Biochemist: The target is the tellurium resistance protein TerB from Pseudomonas.

Target sequence: MVSETSELLVTLDKLILSLKCTGKTGPAEFFAKKSIELQAGGTADAALQGLSTCIAIAQYGDFTFSEERLLEAVVEAAIRGRN

Starting nanobody, numbered sequentially: EVQLVESGGGLVQAGGSLRLFCAASGFTLSIYDMAWLRQAPGKRREWVALIYTSGNTDYADSVKDRFTISRDNAKNTVSLQMNSLKPEDTAIYFCARPYRRTRLLWGQGTQVTVSS

This is the structural model for those sequences.
């Protein structure tokens, strides 16, 4: 059975790949770091916190529609993972 | 078969240096972000260093300016140069690649022991 963390990691992977493919290196690296932090036990809680709030305070001007949908899914999964 | 094999660990005195190596087989290392993680006895695994496909790097605060991650695409390897080692750096060190779908692939690890 896929856990909420596993769904978050899959969604993050899709977002990271799209951002790299569309040339958005900075955002791609931000999410790649969060993905690694989630998988390293000592930094997972901080990574979830950062992901759960990034849509509300971050402006990602060049995201495609697909990337914006993926970002929304990441934030929602991170909020669920905290609870 | 896809594998990561870490090597280069050992016993070293505090203040010393050590270079870890990670050999990748079964996949092309250069198209992945790669990481070093470590796990000390009785502690959770923590990330140590990241190298992105762009060549940019990132480090945990505890090792910043002491450790350097690098990649050799021709040899399909990632390495970790560790300088100014402290007893707190004692751990099993793992090389890791994110799976495309769910989780990190990592090797069996290499032991680093730093004596005071």

All structures and binding outcomes here come from computation, not experiment.

The first trial changes the binder's D to E at position 33 and R to Q at position 100. What happens?

Structural biologist: D33, in CDR1, forms a salt bridge with target K20, while R100, in CDR3, grazes target D13 and L17. The pair is predicted to be damaging. No reliable pose emerges, and neither mutation can be blamed alone.

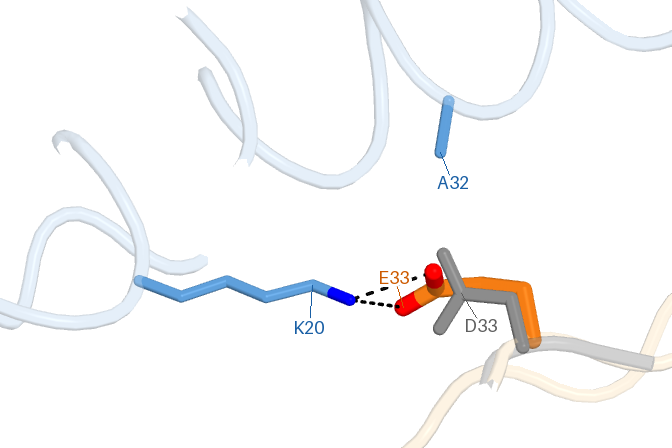
D to E at position 33 near target K20 and A32, with the old side chain gray, the new orange and target residues blue. Dashes in these pictures mark polar contacts in a single prediction; the text goes by what most predictions agree on, which may be fewer bonds.

Biochemist: What about R to K at position 101 with L to N at position 104?

Structural biologist: R101 brushes target V10 and D13; L104 packs against target Q39 and makes a backbone hydrogen bond to it. This too is predicted to be damaging. The pose is uncertain, but polar asparagine may replace leucine's packing poorly.

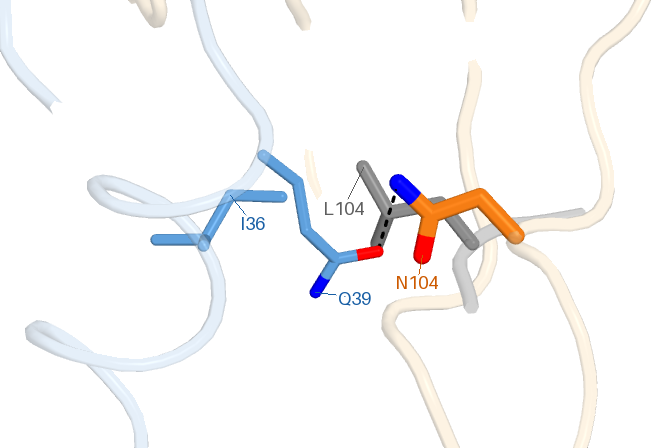
L to N at position 104, near target I36 and Q39.

Biochemist: And in CDR2, L to Y at position 50 with S to G at position 54?

Structural biologist: L50 rests against target K33 and I36, and S54 hydrogen-bonds to target E29. The combination is predicted to be severely damaging, with no dependable pose. Tyrosine may crowd the helix, while glycine lacks the bonding hydroxyl.

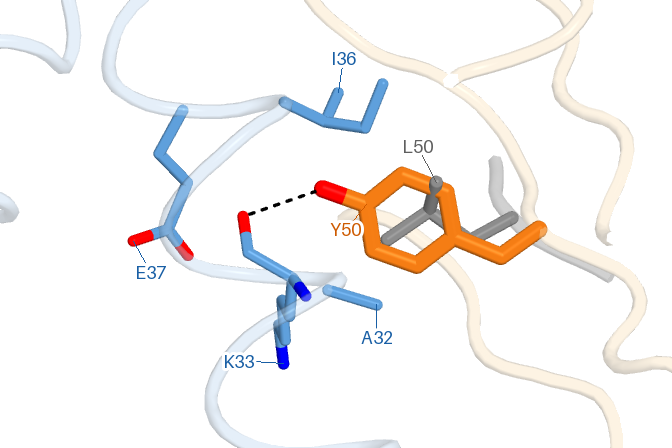
L to Y at position 50, near target K33 and I36.

Biochemist: How does D to A at position 58 fare?

Structural biologist: D58 packs and pairs its charge with target K33. Alanine is predicted to be severely damaging. No convincing complex results, perhaps because a methyl offers lysine neither charge nor reach.

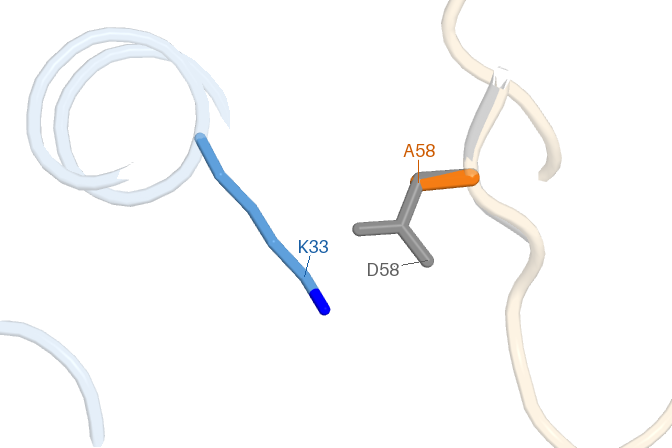
D to A at position 58, laid onto the parent's pose by target K33.

Biochemist: What of Y to H at position 99 with R to G at position 101?

Structural biologist: Both old residues skim target D13, and R101 also target V10. The pair is predicted to be advantageous and becomes the parent. Contacts stay light, with G101 also nearing target L9. Framework R44 gains a hydrogen bond to target G41's backbone, while R45 loses one to target G42. Glycine might help CDR3 settle, but either mutation could be responsible.

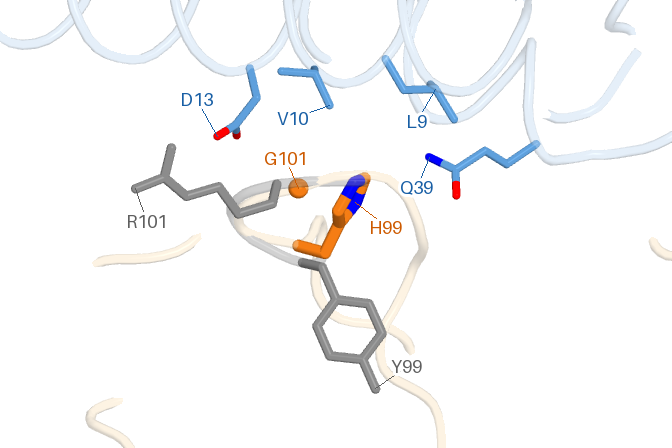
Y to H at position 99 and R to G at position 101, near target L9, V10 and D13.

Biochemist: On that parent, D to S at position 33 with Y to G at position 52?

Structural biologist: D33 pairs with target K20, and Y52 lies against target E29 and A32. Together the mutations are predicted to be severely damaging. The pose is unresolved, plausibly because both a charge and a packing ring disappear.

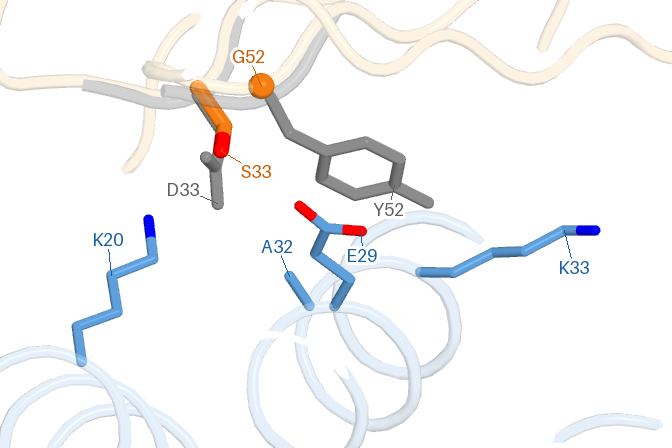
D to S at position 33 and Y to G at position 52, laid onto the parent's pose by target K20, E29 and A32.

Biochemist: And N to I at position 56 with R to Y at position 103?

Structural biologist: N56 packs against and hydrogen-bonds to target E29; R103 just reaches target Q39. This trial is predicted to be highly damaging, leaving no trustworthy pose. Isoleucine's side chain cannot hydrogen-bond, which may contribute.

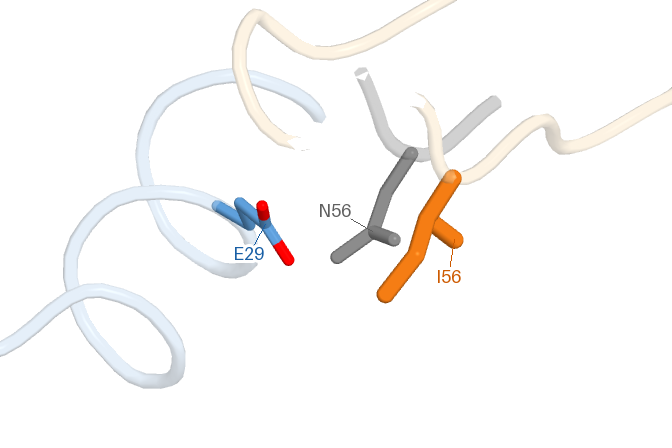
N to I at position 56, beside target E29.

Biochemist: What does Y to Q at position 52 do alone?

Structural biologist: Replacing the ring that covers target E29 and A32 is predicted to be severely damaging. The binder has no clear placement; flexible glutamine probably cannot supply the same flat surface.

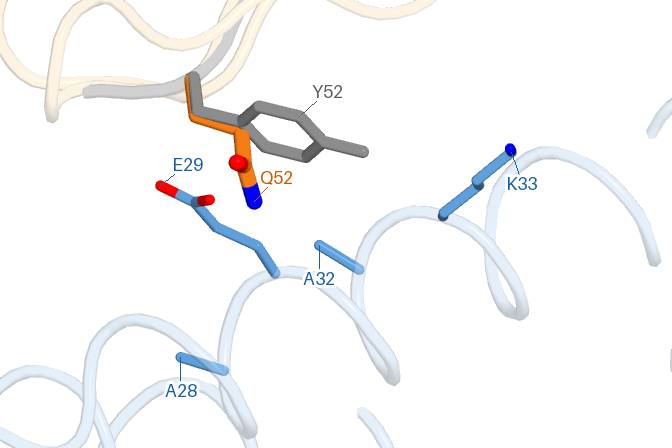
Y to Q at position 52, laid onto the parent's pose by target E29 and A32.

Biochemist: And Y to K at position 52 with P to E at position 98?

Structural biologist: Y52 contacts target E29 and A32, and P98, in CDR3, meets target I36. The pair is predicted to be highly damaging, again without a reliable pose. Putting charges at two packing sites may be costly, since charged groups resist leaving water.

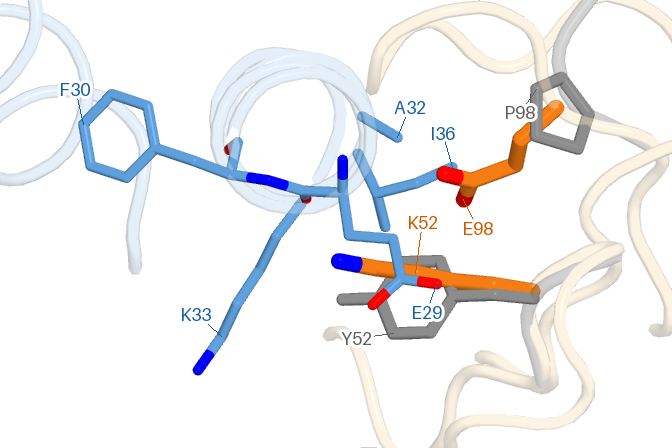
Y to K at position 52 and P to E at position 98, laid onto the parent's pose by target E29, A32 and I36.

Biochemist: What about D to E at position 33 by itself?

Structural biologist: Lengthening the partner of target K20 is predicted to be damaging. Glutamate keeps the salt bridge and adds packing against target A32, but framework hydrogen bonds shift from target G41 to G42. The extra methylene may nudge the whole binder.

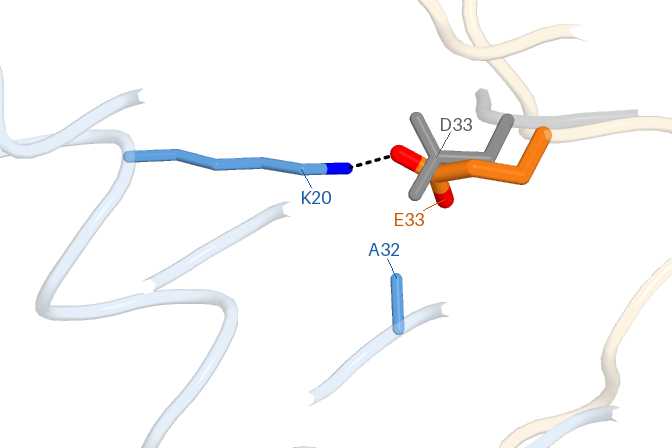
D to E at position 33, beside target K20 and A32.

Biochemist: And R to V at position 103?

Structural biologist: R103 only grazes target Q39, and valine is predicted to be tolerated; the parent stays. V103 has no lasting contact, R44 loses its bond to target G41, and T102 leaves target S6. Those contacts seem dispensable here.

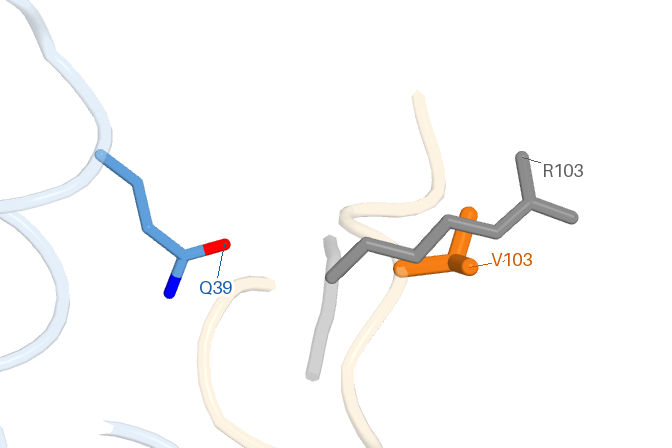
R to V at position 103, near target Q39.

Biochemist: How about T to G at position 102?

Structural biologist: T102 sits against target S6. Glycine is predicted to be strongly advantageous and is carried forward. G102 makes a backbone hydrogen bond to target Q39, and L104 gains packing against target I36, although P98 leaves that residue and R44 loses its bond to target G41. Removing the branched side chain probably lets CDR3 adopt a better-fitting shape.

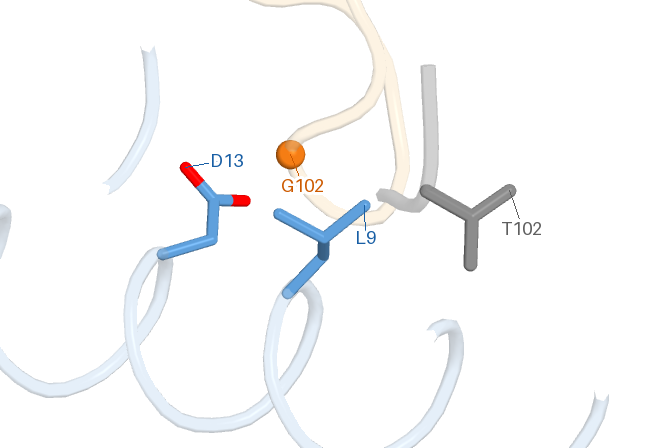
T to G at position 102, with the old binder laid onto the new pose near target L9 and D13.

Biochemist: What does D to E at position 33 do in this parent?

Structural biologist: D33 still pairs with target K20, and the mutation is again predicted to be damaging. E33 keeps the bridge and reaches target A32, which Y52 loses, while D58 regains a salt bridge to target K33. The longer acid may compete with the ring for space.

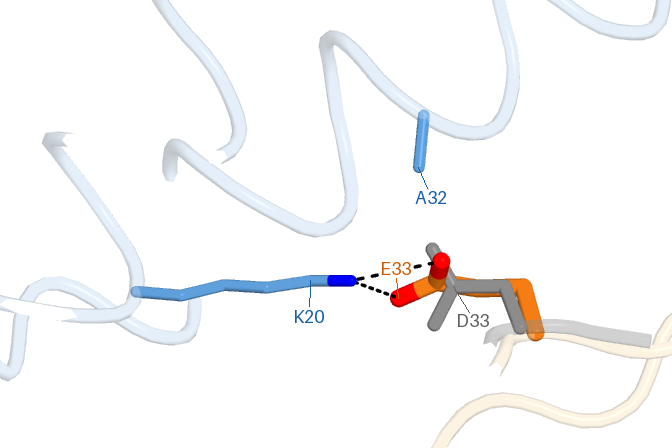
D to E at position 33, with target K20 and A32.

Biochemist: And Y to F at position 52?

Structural biologist: Tyrosine leans on target E29 and A32. Phenylalanine is predicted to be tolerated, though the parent keeps tyrosine. Both contacts persist; D58 gains its bridge to target K33, and framework W47 loses target I36. The ring apparently matters more than the hydroxyl.

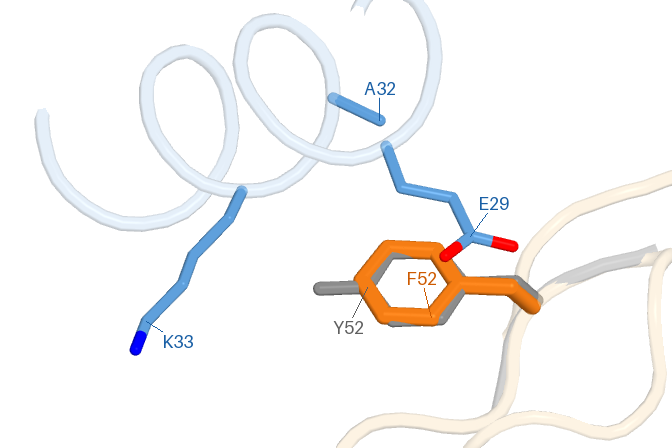
Y to F at position 52, near target E29, A32 and K33.

Biochemist: Then both together, D to E at position 33 and Y to F at position 52?

Structural biologist: The old residues engage target K20, E29 and A32. The combination is predicted to be severely damaging. E33 keeps its bridge and contacts target A32, while F52 now lies against target E29 and K33. Glutamate may displace the ring, though with several contacts gained elsewhere, the size of the loss is unexplained.

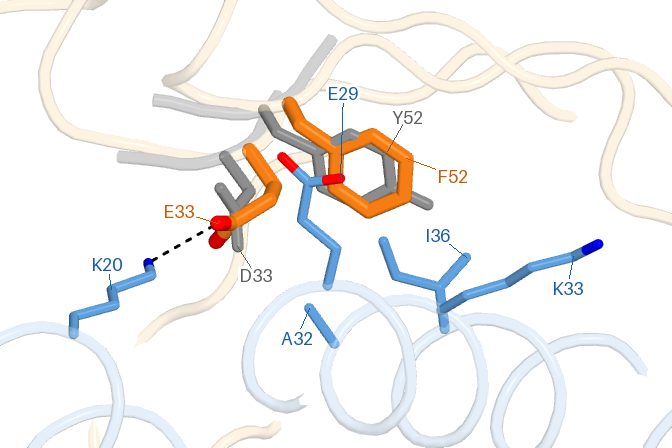
D to E at position 33 and Y to F at position 52, near target K20, E29, A32 and K33.

Biochemist: What about P to L at position 98?

Structural biologist: P98 has no stable target contact in this parent. Leucine is predicted to be damaging. It packs against target A32 and S35, but G101 loses its backbone hydrogen bond with target V10, and W47 and D58 lose packing against target T43 and K33 respectively. Proline's rigidity may hold the loop in shape.

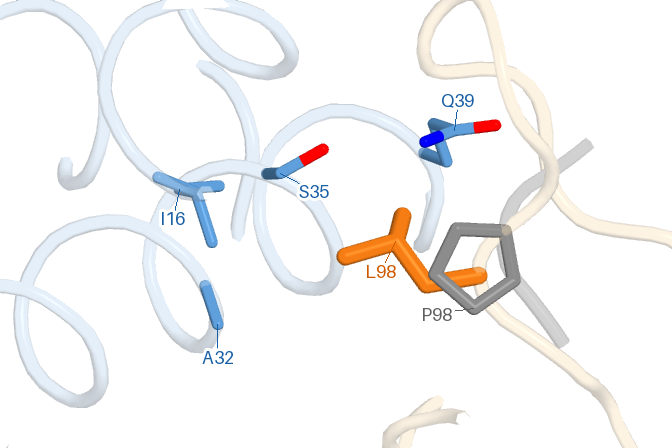
P to L at position 98, near target A32 and S35.

Biochemist: And R to S at position 103?

Structural biologist: R103 now lightly touches target S6, L9 and Q39. Serine is predicted to be severely damaging. It skims only Q39, and the contacts of G101 with target V10 and W47 with target T43 weaken or vanish. Since valine is tolerated in the earlier parent, the remodelled loop may depend more on this position, or serine may support it less well.

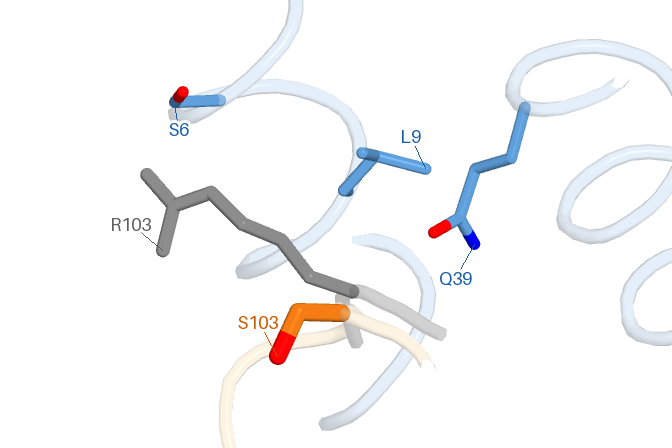
R to S at position 103, near target S6, L9 and Q39.

Biochemist: How does L to W at position 50 fare?

Structural biologist: L50 nestles against target K33 and I36. Tryptophan is predicted to be highly damaging, with no credible pose. As the tyrosine trial also suggests, a large ring probably does not fit.

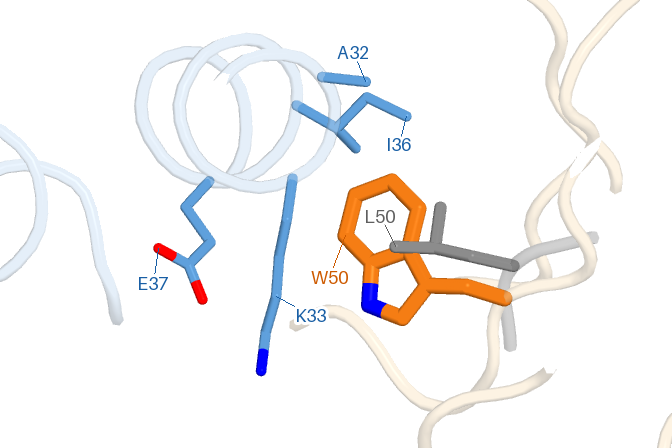
L to W at position 50, near target K33 and I36.

Biochemist: And N to I at position 56 alone?

Structural biologist: Replacing this hydrogen-bonding partner of target E29 is predicted to be severely damaging. Isoleucine merely brushes E29, likely depriving the carboxylate of a donor.

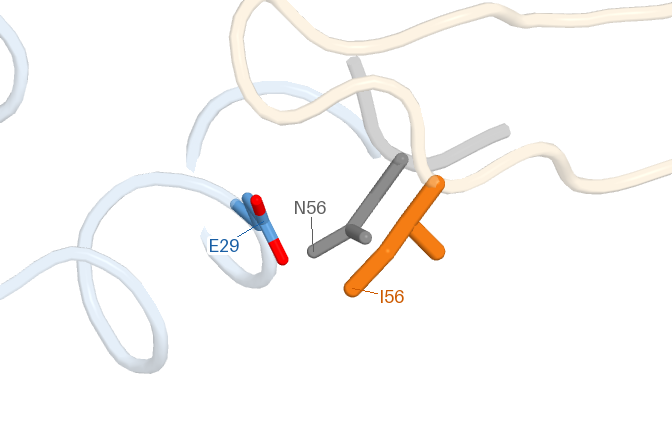
N to I at position 56, next to target E29.

Biochemist: Which design is best overall?

Structural biologist: The one with Y to H at position 99, R to G at position 101 and T to G at position 102. Its predicted binding is far better than the starting design's, with moderate confidence in the interface.

Final sequence: EVQLVESGGGLVQAGGSLRLFCAASGFTLSIYDMAWLRQAPGKRREWVALIYTSGNTDYADSVKDRFTISRDNAKNTVSLQMNSLKPEDTAIYFCARPHRGGRLLWGQGTQVTVSS

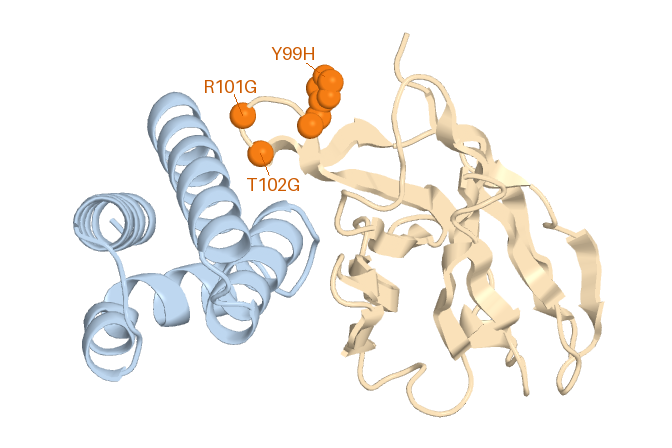
The final complex, with the target pale blue, the binder pale orange and mutated side chains as orange spheres.

Biochemist: So what does this target want from a binder?

Structural biologist: The predictions favor a short acid at binder position 33 for target K20, an aromatic ring at 52 against target E29 and A32, and hydrogen-bond donors for E29 at 56 and possibly 54. W47, L50 and L104 cover target I36, and aspartate at 58 suits target K33. In CDR3, they favor proline at 98, arginine at 103, and glycines at 101 and 102, whose backbones bond to target V10 and Q39 respectively.

They disfavor a longer acid at 33, bulky rings at 50, losing the ring at 52, isoleucine at 56 and alanine at 58. An added contact is not expected to help if it disturbs the fit of its neighbours.